# Fitting a nanobody to Cas2

This site on the CRISPR-associated endoribonuclease Cas2 mixes charged groups with nonpolar side chains. A binder has to cover the greasy surface while finding partners for any polar groups it cuts off from water. The binder here is a 113-residue nanobody with three binding loops, CDR1 to CDR3.

Target sequence: MGSQFIVVVYDISNDKRRTKLHNALLDHGTPVQYSVFECLLDEDGLARMKRAVGKIIRPRVDRVRYYYLCQSCLKKVEITSGVEVLSEEQVIVV

Starting nanobody: DVQLVESGGGLVQPGGSLRLSCAASESLQNIGPIAWYRQGPGEQRELVAVITRSGRATYADSVKGRFTISRDNAKNMVYLLMSNLRPEDTAVYYCNRNPFDPWGQGTQVTVSS

Here is the predicted structure of the unmutated complex.
Amino acid sequence: MGSQFIVVVYDISNDKRRTKLHNALLDHGTPVQYSVFECLLDEDGLARMKRAVGKIIRPRVDRVRYYYLCQSCLKKVEITSGVEVLSEEQVIVV
Amino acid sequence: DVQLVESGGGLVQPGGSLRLSCAASESLQNIGPIAWYRQGPGEQRELVAVITRSGRATYADSVKGRFTISRDNAKNMVYLLMSNLRPEDTAVYYCNRNPFDPWGQGTQVTVSS
Repeated sequence: MGSQFIVVVYDISNDKRRTKLHNALLDHGTPVQYSVFECLLDEDGLARMKRAVGKIIRPRVDRVRYYYLCQSCLKKVEITSGVEVLSEEQVIVV
Repeated sequence: DVQLVESGGGLVQPGGSLRLSCAASESLQNIGPIAWYRQGPGEQRELVAVITRSGRATYADSVKGRFTISRDNAKNMVYLLMSNLRPEDTAVYYCNRNPFDPWGQGTQVTVSS
């Protein structure tokens, strides 16, 4: 399948543009925190997401970061809710 | 917190068909893509198919041409239509939006003669 896990973190200075970006990102990933999306995308999906982001942001004032996580890195992700640590049952094998 | 509940699993003969359902506790318009995963005996959980909010679908190579994922936003349902089933499709099937969200109970699919 060739899917990759991408964390998208953004800082958008304009409220309307930020809302528009959030809505656009809902086609590509899960909103997990304010201004943070987690996306599981193949190469074409990643390209589509980046094009959608590019149509909305103003690069001179807006910032978007893409963190690409490999399978081994995913096994190391820690989530603090309920003091639970990452387990192998929660890791996606692609 | 979004809850996704799987149903529709069962015992089916090779070459048969089965439709799985994934019921969401919130509007699908607000929770992003939904995916089906499966975990076979002694195997790790693997991604099977993804459907985006707009309805674009992607599939694992092992199921392309046999499985169809779909969504009904009005009913908050995601479906997986499985056709031409093979013994290697035997697994517990899960739907989830994000691999770090809690997993549901899943629904067992058994393909056996």

All structures and binding outcomes here are computed predictions, with no measurements behind them. Numbering runs sequentially along each chain and follows no antibody scheme. Each design makes replacements in the parent sequence, meaning the best nanobody so far, and is carried forward only where stated.

## Design 1: Gly32 to Ala

Can I order Gly32 to Ala without worrying about losing binding?

Result: No, predicted binding drops sharply. Gly32 in CDR1 only grazes target Leu26 and Gly29, yet with alanine no reliable complex emerges. There may be no room for a methyl group, or the loop may need a backbone shape that favors glycine.

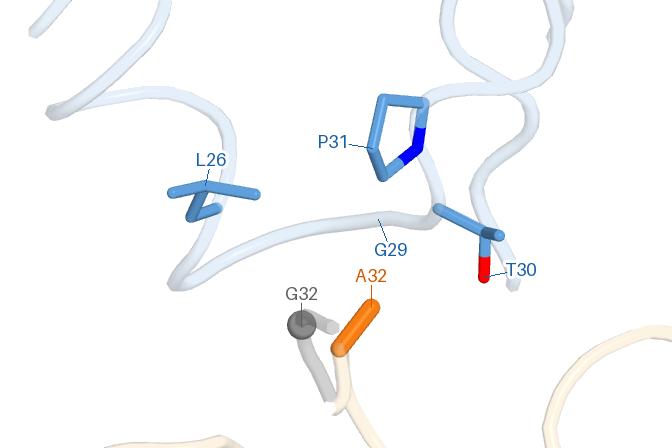
Gly32 to Ala, with the old residue in gray, the new in orange, and target Leu26, Gly29, Thr30 and Pro31 in blue. These views use one predicted model apiece and draw its polar contacts as dashes; only those that persist from model to model count as bonds in the text.

## Design 2: Arg53 to Tyr

How does Arg53 to Tyr stack up against the parent sequence?

Result: Far behind it in predicted binding. Arg53 in CDR2 hydrogen-bonds to the backbone of target Asn23, rests against target Leu26, and bonds through its own backbone to target Asp27. The tyrosine design cannot be placed with confidence, suggesting that a rigid, neutral ring substitutes poorly for a flexible, positive chain.

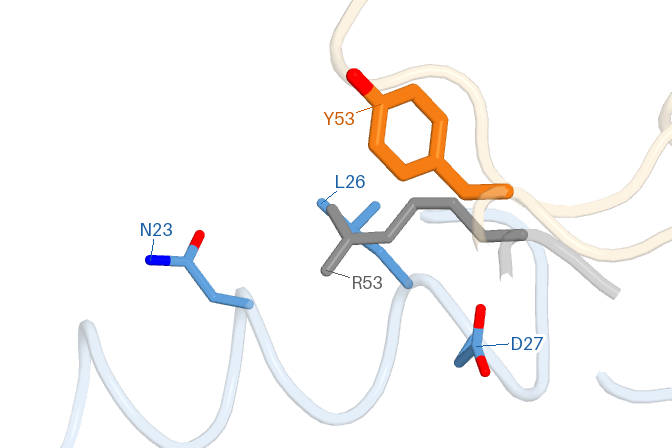
Arg53 to Tyr, with target Asn23, Leu26 and Asp27.

## Design 3: Phe100 to Arg

Could Phe100 to Arg boost affinity for the target?

Result: No, it is expected to reduce binding. Phe100 in CDR3 sits in a hydrophobic patch formed by target Phe5, Leu74, Val77, Ile79 and Leu86. Arginine merely brushes target Val85, and the nanobody shifts, probably because the patch offers nothing to compensate a buried charge.

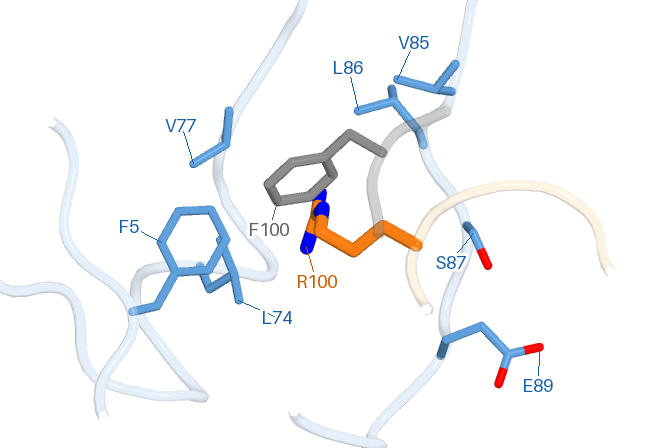
Phe100 to Arg, with target Phe5, Leu74, Val77, Val85 and Leu86.

## Design 4: Pro33 to Arg

Is Pro33 to Arg deleterious to binding?

Result: Yes, it is predicted to be strongly deleterious. Pro33 in CDR1 lies against target Asp27, His28 and Gly29. Arginine keeps only the last of these and adds a backbone hydrogen bond to target Leu26, while binder Arg53 loses its bond to target Asn23. The compact proline ring may both fit this surface and brace the loop.

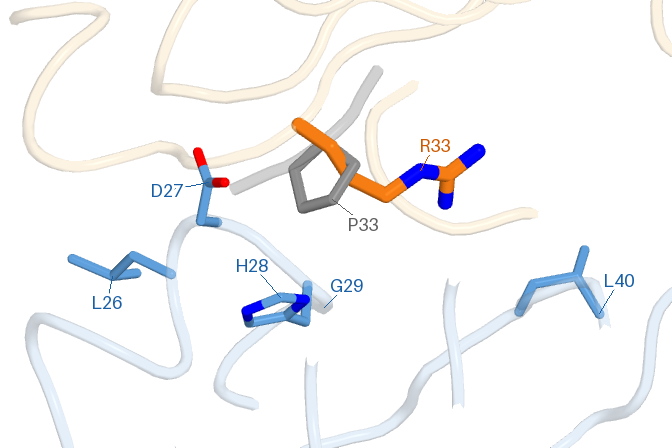
Pro33 to Arg, with target Leu26, Asp27, His28 and Gly29.

## Design 5: Asn98 to Ser

Can I make the replacement Asn98 to Ser without losing binding?

Result: No, binding is expected to drop. Asn98 in CDR3 nestles against target Thr30 and Glu38 and hydrogen-bonds to the latter. The shorter serine keeps the bond but loses the packing, so filling the space appears to matter too.

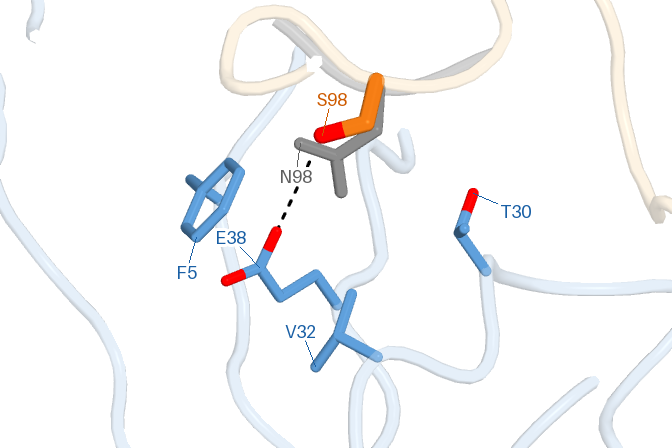
Asn98 to Ser, with target Phe5, Thr30, Val32 and Glu38.

## Design 6: Pro33 to Lys, Tyr59 to Phe, Arg97 to Thr

How do Pro33 to Lys, Tyr59 to Phe and Arg97 to Thr together compare with the parent sequence?

Result: Far behind it in computed binding. In the parent sequence, Pro33 covers target Asp27 through Gly29, Tyr59 in CDR2 skims target Met1, and Arg97 in CDR3 makes a backbone hydrogen bond to target Thr30. The new design has no dependable binding position, and the loss cannot be pinned on one replacement.

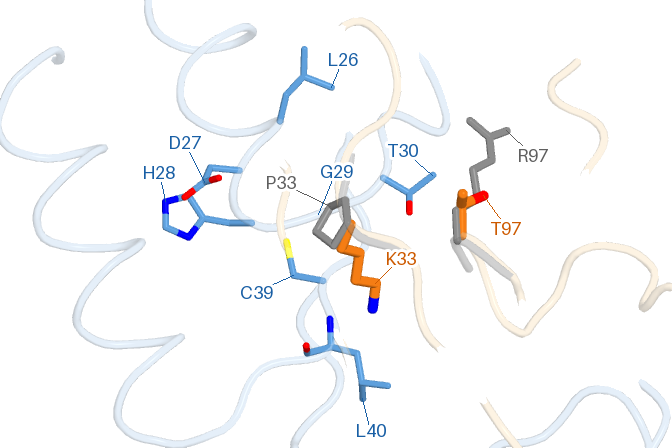
Pro33 to Lys and Arg97 to Thr, laid onto the parent pose, with target Asp27, His28, Gly29 and Thr30.

## Design 7: Thr58 to Ser, Pro99 to Leu, Asp101 to Glu

Could Thr58 to Ser, Pro99 to Leu and Asp101 to Glu boost affinity?

Result: Yes, they are predicted to boost binding, and this design becomes the parent sequence. Ser58 in CDR2 gives up threonine's faint contacts. In CDR3, Leu99 meets target Phe5 as proline did, Glu101 just reaches target Thr30, and the unchanged Pro102 gains contact with target Val83. The loop may sit better, but no replacement can take the credit alone.

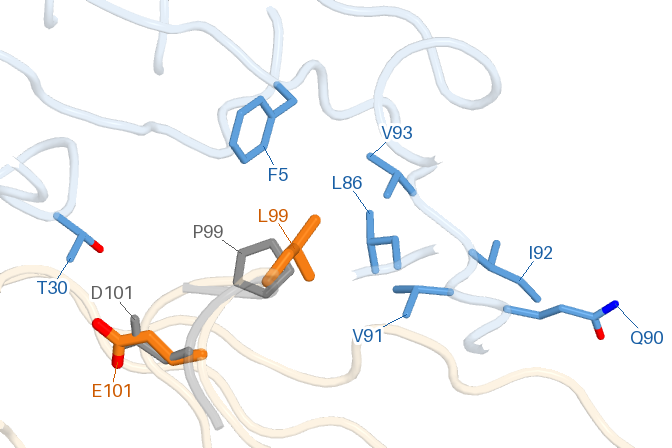
Pro99 to Leu and Asp101 to Glu, with target Phe5, Thr30, Leu86 and Ile92.

## Design 8: Phe100 to Arg

Is Phe100 to Arg deleterious in this new parent sequence?

Result: Yes, severely so in the prediction. Arginine forms a salt bridge with target Glu38, but of the hydrophobic patch it retains only Leu86. The nanobody shifts, and its Arg97 and Asn98 lose contacts with target Thr30. One new ion pair apparently cannot repay these losses.

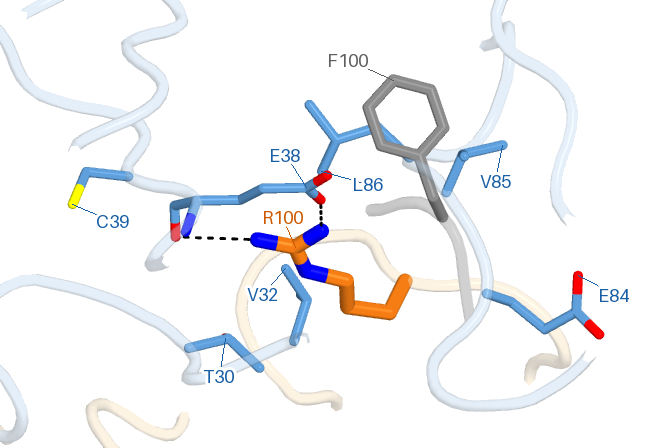
Phe100 to Arg, with the old binder laid onto the new pose beside target Thr30, Glu38, Val85 and Leu86.

## Design 9: Phe100 to Asn

Can I order Phe100 to Asn without risking binding?

Result: No, computed binding falls steeply. The ring that covered the target's hydrophobic patch gives way to a small polar amide, and no trustworthy complex results. The amide probably finds too few hydrogen-bond partners there.

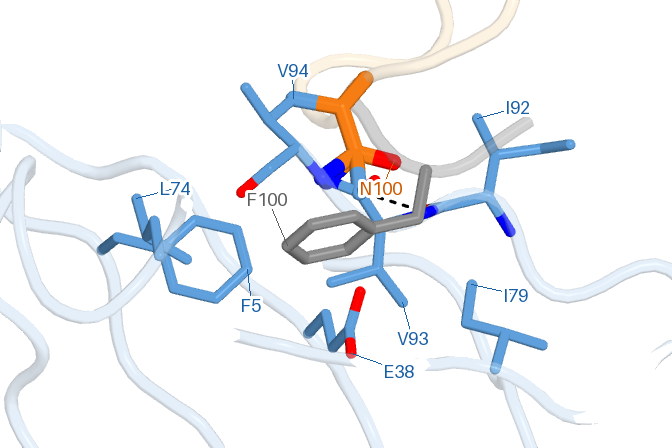
Phe100 to Asn, with target Phe5, Glu38, Leu74 and Ile79.

## Design 10: Phe100 to Val

How does Phe100 to Val measure up against the parent sequence?

Result: Behind it in predicted binding. Valine loses the patch and only grazes target Val83 and Glu84. Hydrogen bonds from binder Arg97 to target Thr30 and from binder Asn98 to target Glu38 also disappear. Although nonpolar, valine seems too short.

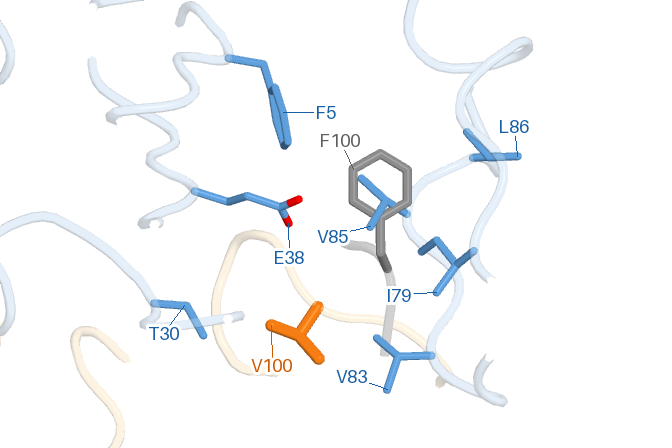
Phe100 to Val, with target Phe5, Ile79, Val83, Val85 and Leu86.

## Design 11: Gly32 to Asn, Val50 to Thr, Ser54 to Phe

Could Gly32 to Asn, Val50 to Thr and Ser54 to Phe strengthen binding?

Result: No, they are expected to weaken it greatly. In the parent's CDR2, Val50 has no steady target contact, whereas Ser54 bonds to target Asp27 through both backbone and hydroxyl. The new design has no reliable pose. Losing that hydroxyl or the glycine at 32 could be responsible, but their effects are not separated.

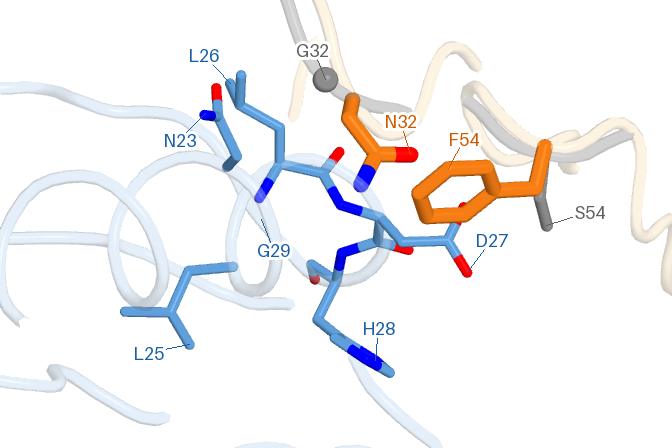
Ser54 to Phe and Gly32 to Asn, laid onto the parent pose, with target Leu26, Asp27 and Gly29.

## Design 12: Arg56 to Tyr

Is Arg56 to Tyr harmful to binding?

Result: Yes, it is predicted to be harmful. Arg56 in CDR2 lies against target Arg48, bringing two positive charges close. Tyrosine removes that repulsion, keeps the packing and adds a hydrogen bond, so the contacts do not explain the loss.

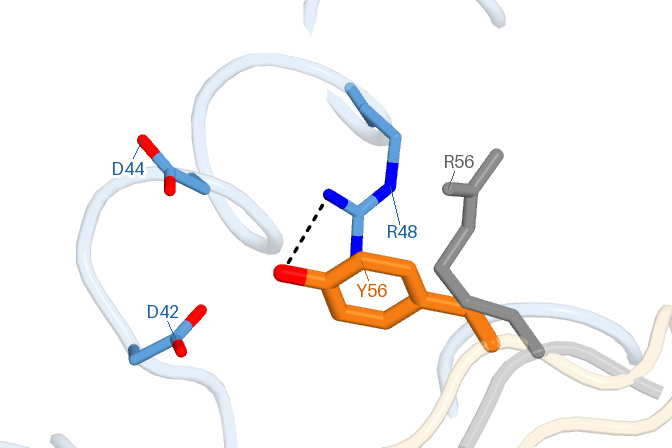
Arg56 to Tyr, with target Asp42, Asp44 and Arg48.

## Design 13: Arg56 to Pro, Asn98 to Leu, Phe100 to His

Can I combine Arg56 to Pro, Asn98 to Leu and Phe100 to His without losing binding?

Result: No, predicted binding drops sharply. The original residues touch target Arg48, Glu38 and the hydrophobic patch, respectively, and without them no convincing complex forms. Proline restricts the backbone, leucine's side chain cannot hydrogen-bond, and histidine is more polar than phenylalanine, so any of them may contribute.

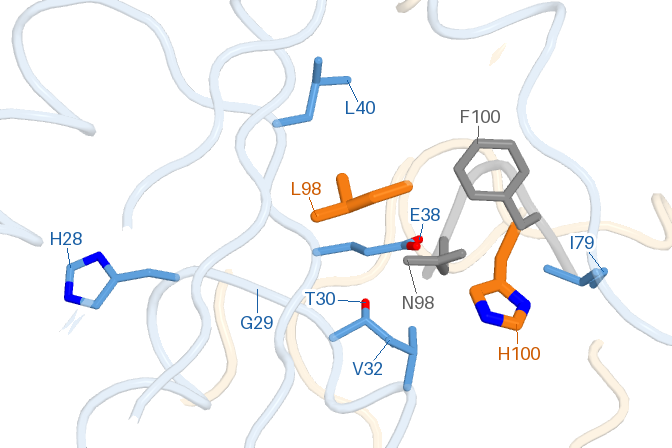
Phe100 to His and Asn98 to Leu, with target Thr30, Glu38, Leu40 and Ile79.

## Design 14: Phe100 to Leu

How does Phe100 to Leu stack up against the parent sequence?

Result: Ahead of it in predicted binding, so Leu100 is carried forward. Leucine keeps target Phe5, Leu74 and Val77, and trades target Ile79 and Leu86 for Val85. Longer than valine and more flexible than phenylalanine, it may match the patch's shape better. The gain comes even though binder Arg53 loses its bond to target Asn23.

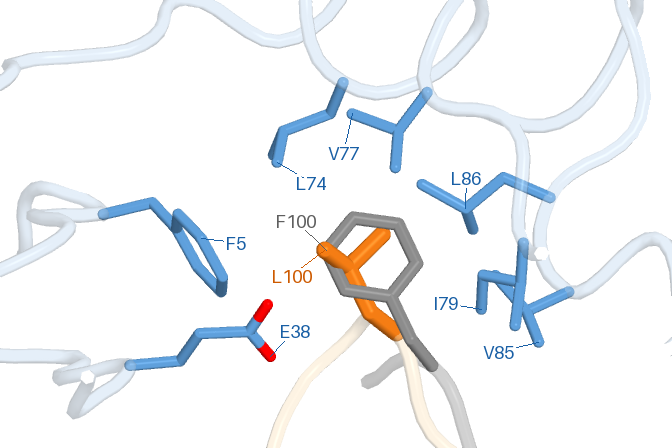
Phe100 to Leu, with target Phe5, Leu74, Val77 and Val85.

## Design 15: Arg53 to Phe

Could Arg53 to Phe raise affinity?

Result: No, it greatly reduces modelled binding. Phenylalanine keeps the contact with target Leu26 and the backbone bond to target Asp27, and adds packing there, so the contacts offer no clear cause. As with tyrosine, losing positive charge near that aspartate may matter.

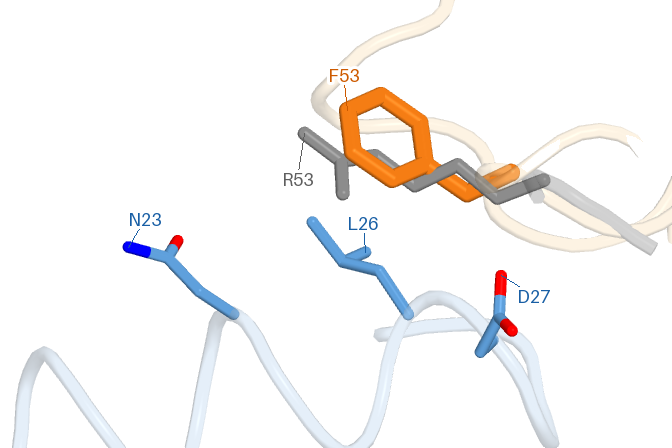
Arg53 to Phe, with target Asn23, Leu26 and Asp27.

## Design 16: Asn30 to Ile, Arg53 to Asn, Asn98 to Gln

Are Asn30 to Ile, Arg53 to Asn and Asn98 to Gln deleterious together?

Result: Yes, the predicted loss is large. Ile30 in CDR1 gives up light contacts, while Asn53 keeps arginine's. Gln98 loses the hydrogen bonds to target Thr30 and Glu38 and only brushes target Leu40. The nanobody shifts, losing framework contacts with target Val91 and Ile92. Position 98 is a plausible cause, though not an isolated one.

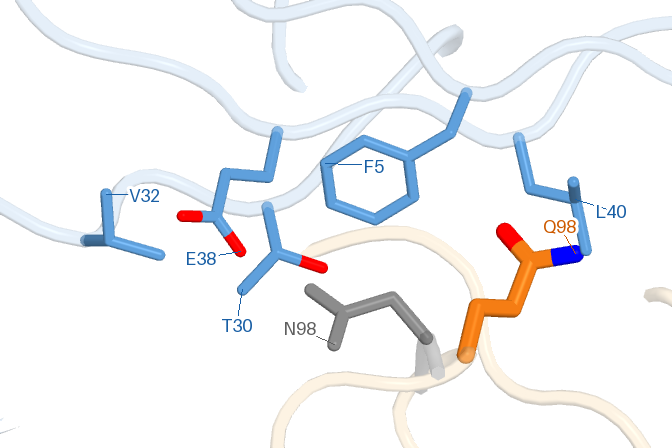
Asn98 to Gln, with target Phe5, Thr30, Glu38 and Leu40.

## Design 17: Arg53 to Phe, Ser54 to His, Leu100 to Phe

Can I order Arg53 to Phe, Ser54 to His and Leu100 to Phe without worrying about binding?

Result: No, binding is expected to fall steeply. Phe53 loses target Leu26, although His54 keeps the bonds to target Asp27 and Phe100 touches more of the patch than leucine does. Phe53 alone is already very costly, and Phe100 reverses an earlier gain, so the effect of His54 remains unknown.

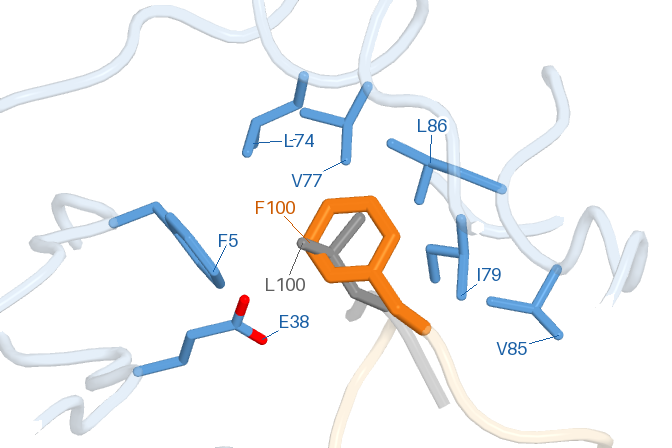
Leu100 to Phe, with target Phe5, Leu74, Val77, Ile79, Val85 and Leu86.

## Design 18: Leu99 to Met

How does Leu99 to Met compare with the parent sequence?

Result: Roughly level in predicted binding, and Leu99 stays. Both side chains touch target Phe5 and Ile92, with methionine exchanging target Leu40 for Leu74. Binder Arg53 also regains its bond to target Asn23. Position 99 seems to accept either of these similarly sized nonpolar chains.

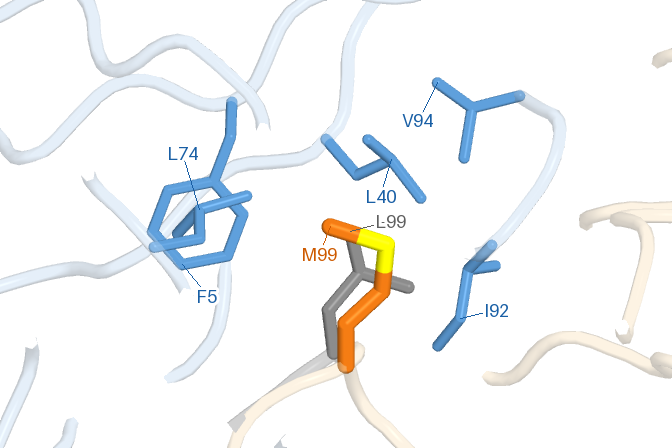
Leu99 to Met, with target Phe5, Leu40, Leu74 and Ile92.

## Design 19: Ser54 to Gln, Arg56 to Lys, Leu100 to Gln

Could Ser54 to Gln, Arg56 to Lys and Leu100 to Gln boost affinity?

Result: No, computed binding is much weaker. In the parent sequence, Ser54 hydrogen-bonds to target Asp27, Arg56 forms a salt bridge with it, and Leu100 occupies the hydrophobic patch. The new design cannot be placed reliably. A polar amide at 100 is suspect, given the asparagine result, but the other replacements may contribute.

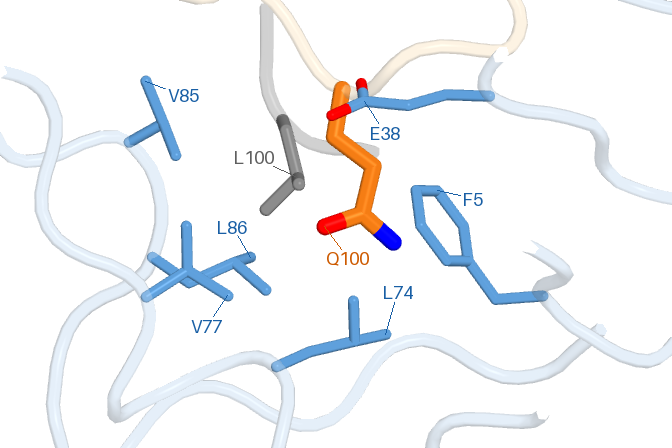
Leu100 to Gln, laid onto the parent pose, with target Phe5, Leu74, Val77 and Val85.

## What Cas2 wants from a binder

The best overall is design 14, which carries Thr58 to Ser, Pro99 to Leu, Phe100 to Leu and Asp101 to Glu. It is predicted to bind far better than the starting nanobody, with a confidently modelled interface.

Final nanobody: DVQLVESGGGLVQPGGSLRLSCAASESLQNIGPIAWYRQGPGEQRELVAVITRSGRASYADSVKGRFTISRDNAKNMVYLLMSNLRPEDTAVYYCNRNLLEPWGQGTQVTVSS

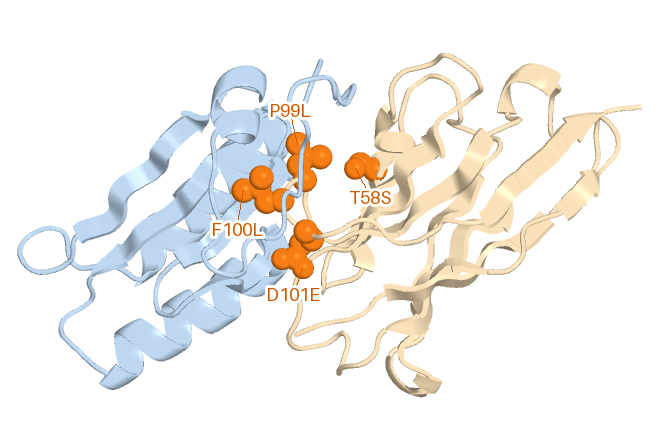
The whole final complex, with Cas2 in pale blue, the nanobody in pale orange and the side chains that differ from the start as orange spheres.

In CDR3, the predictions favor medium-sized nonpolar side chains around target Phe5: leucine or methionine at 99 and leucine at 100. Beside them they favor Asn98, whose amide reaches target Thr30 and Glu38.

Around target Asp27, they favor keeping the nanobody's compact Gly32 and Pro33 and its positive Arg53 and Arg56. Binder Thr52 and Ser54 supply hydrogen bonds there, while framework Tyr37, Gln44 through Leu47, and Trp103 hold target Val91 through Val94, although none of these is tested alone.

The predictions argue against arginine, asparagine or the short valine at binder position 100, aromatic rings at 53, tyrosine at 56 and serine at 98. They also caution that a new hydrogen bond or salt bridge need not make a better design.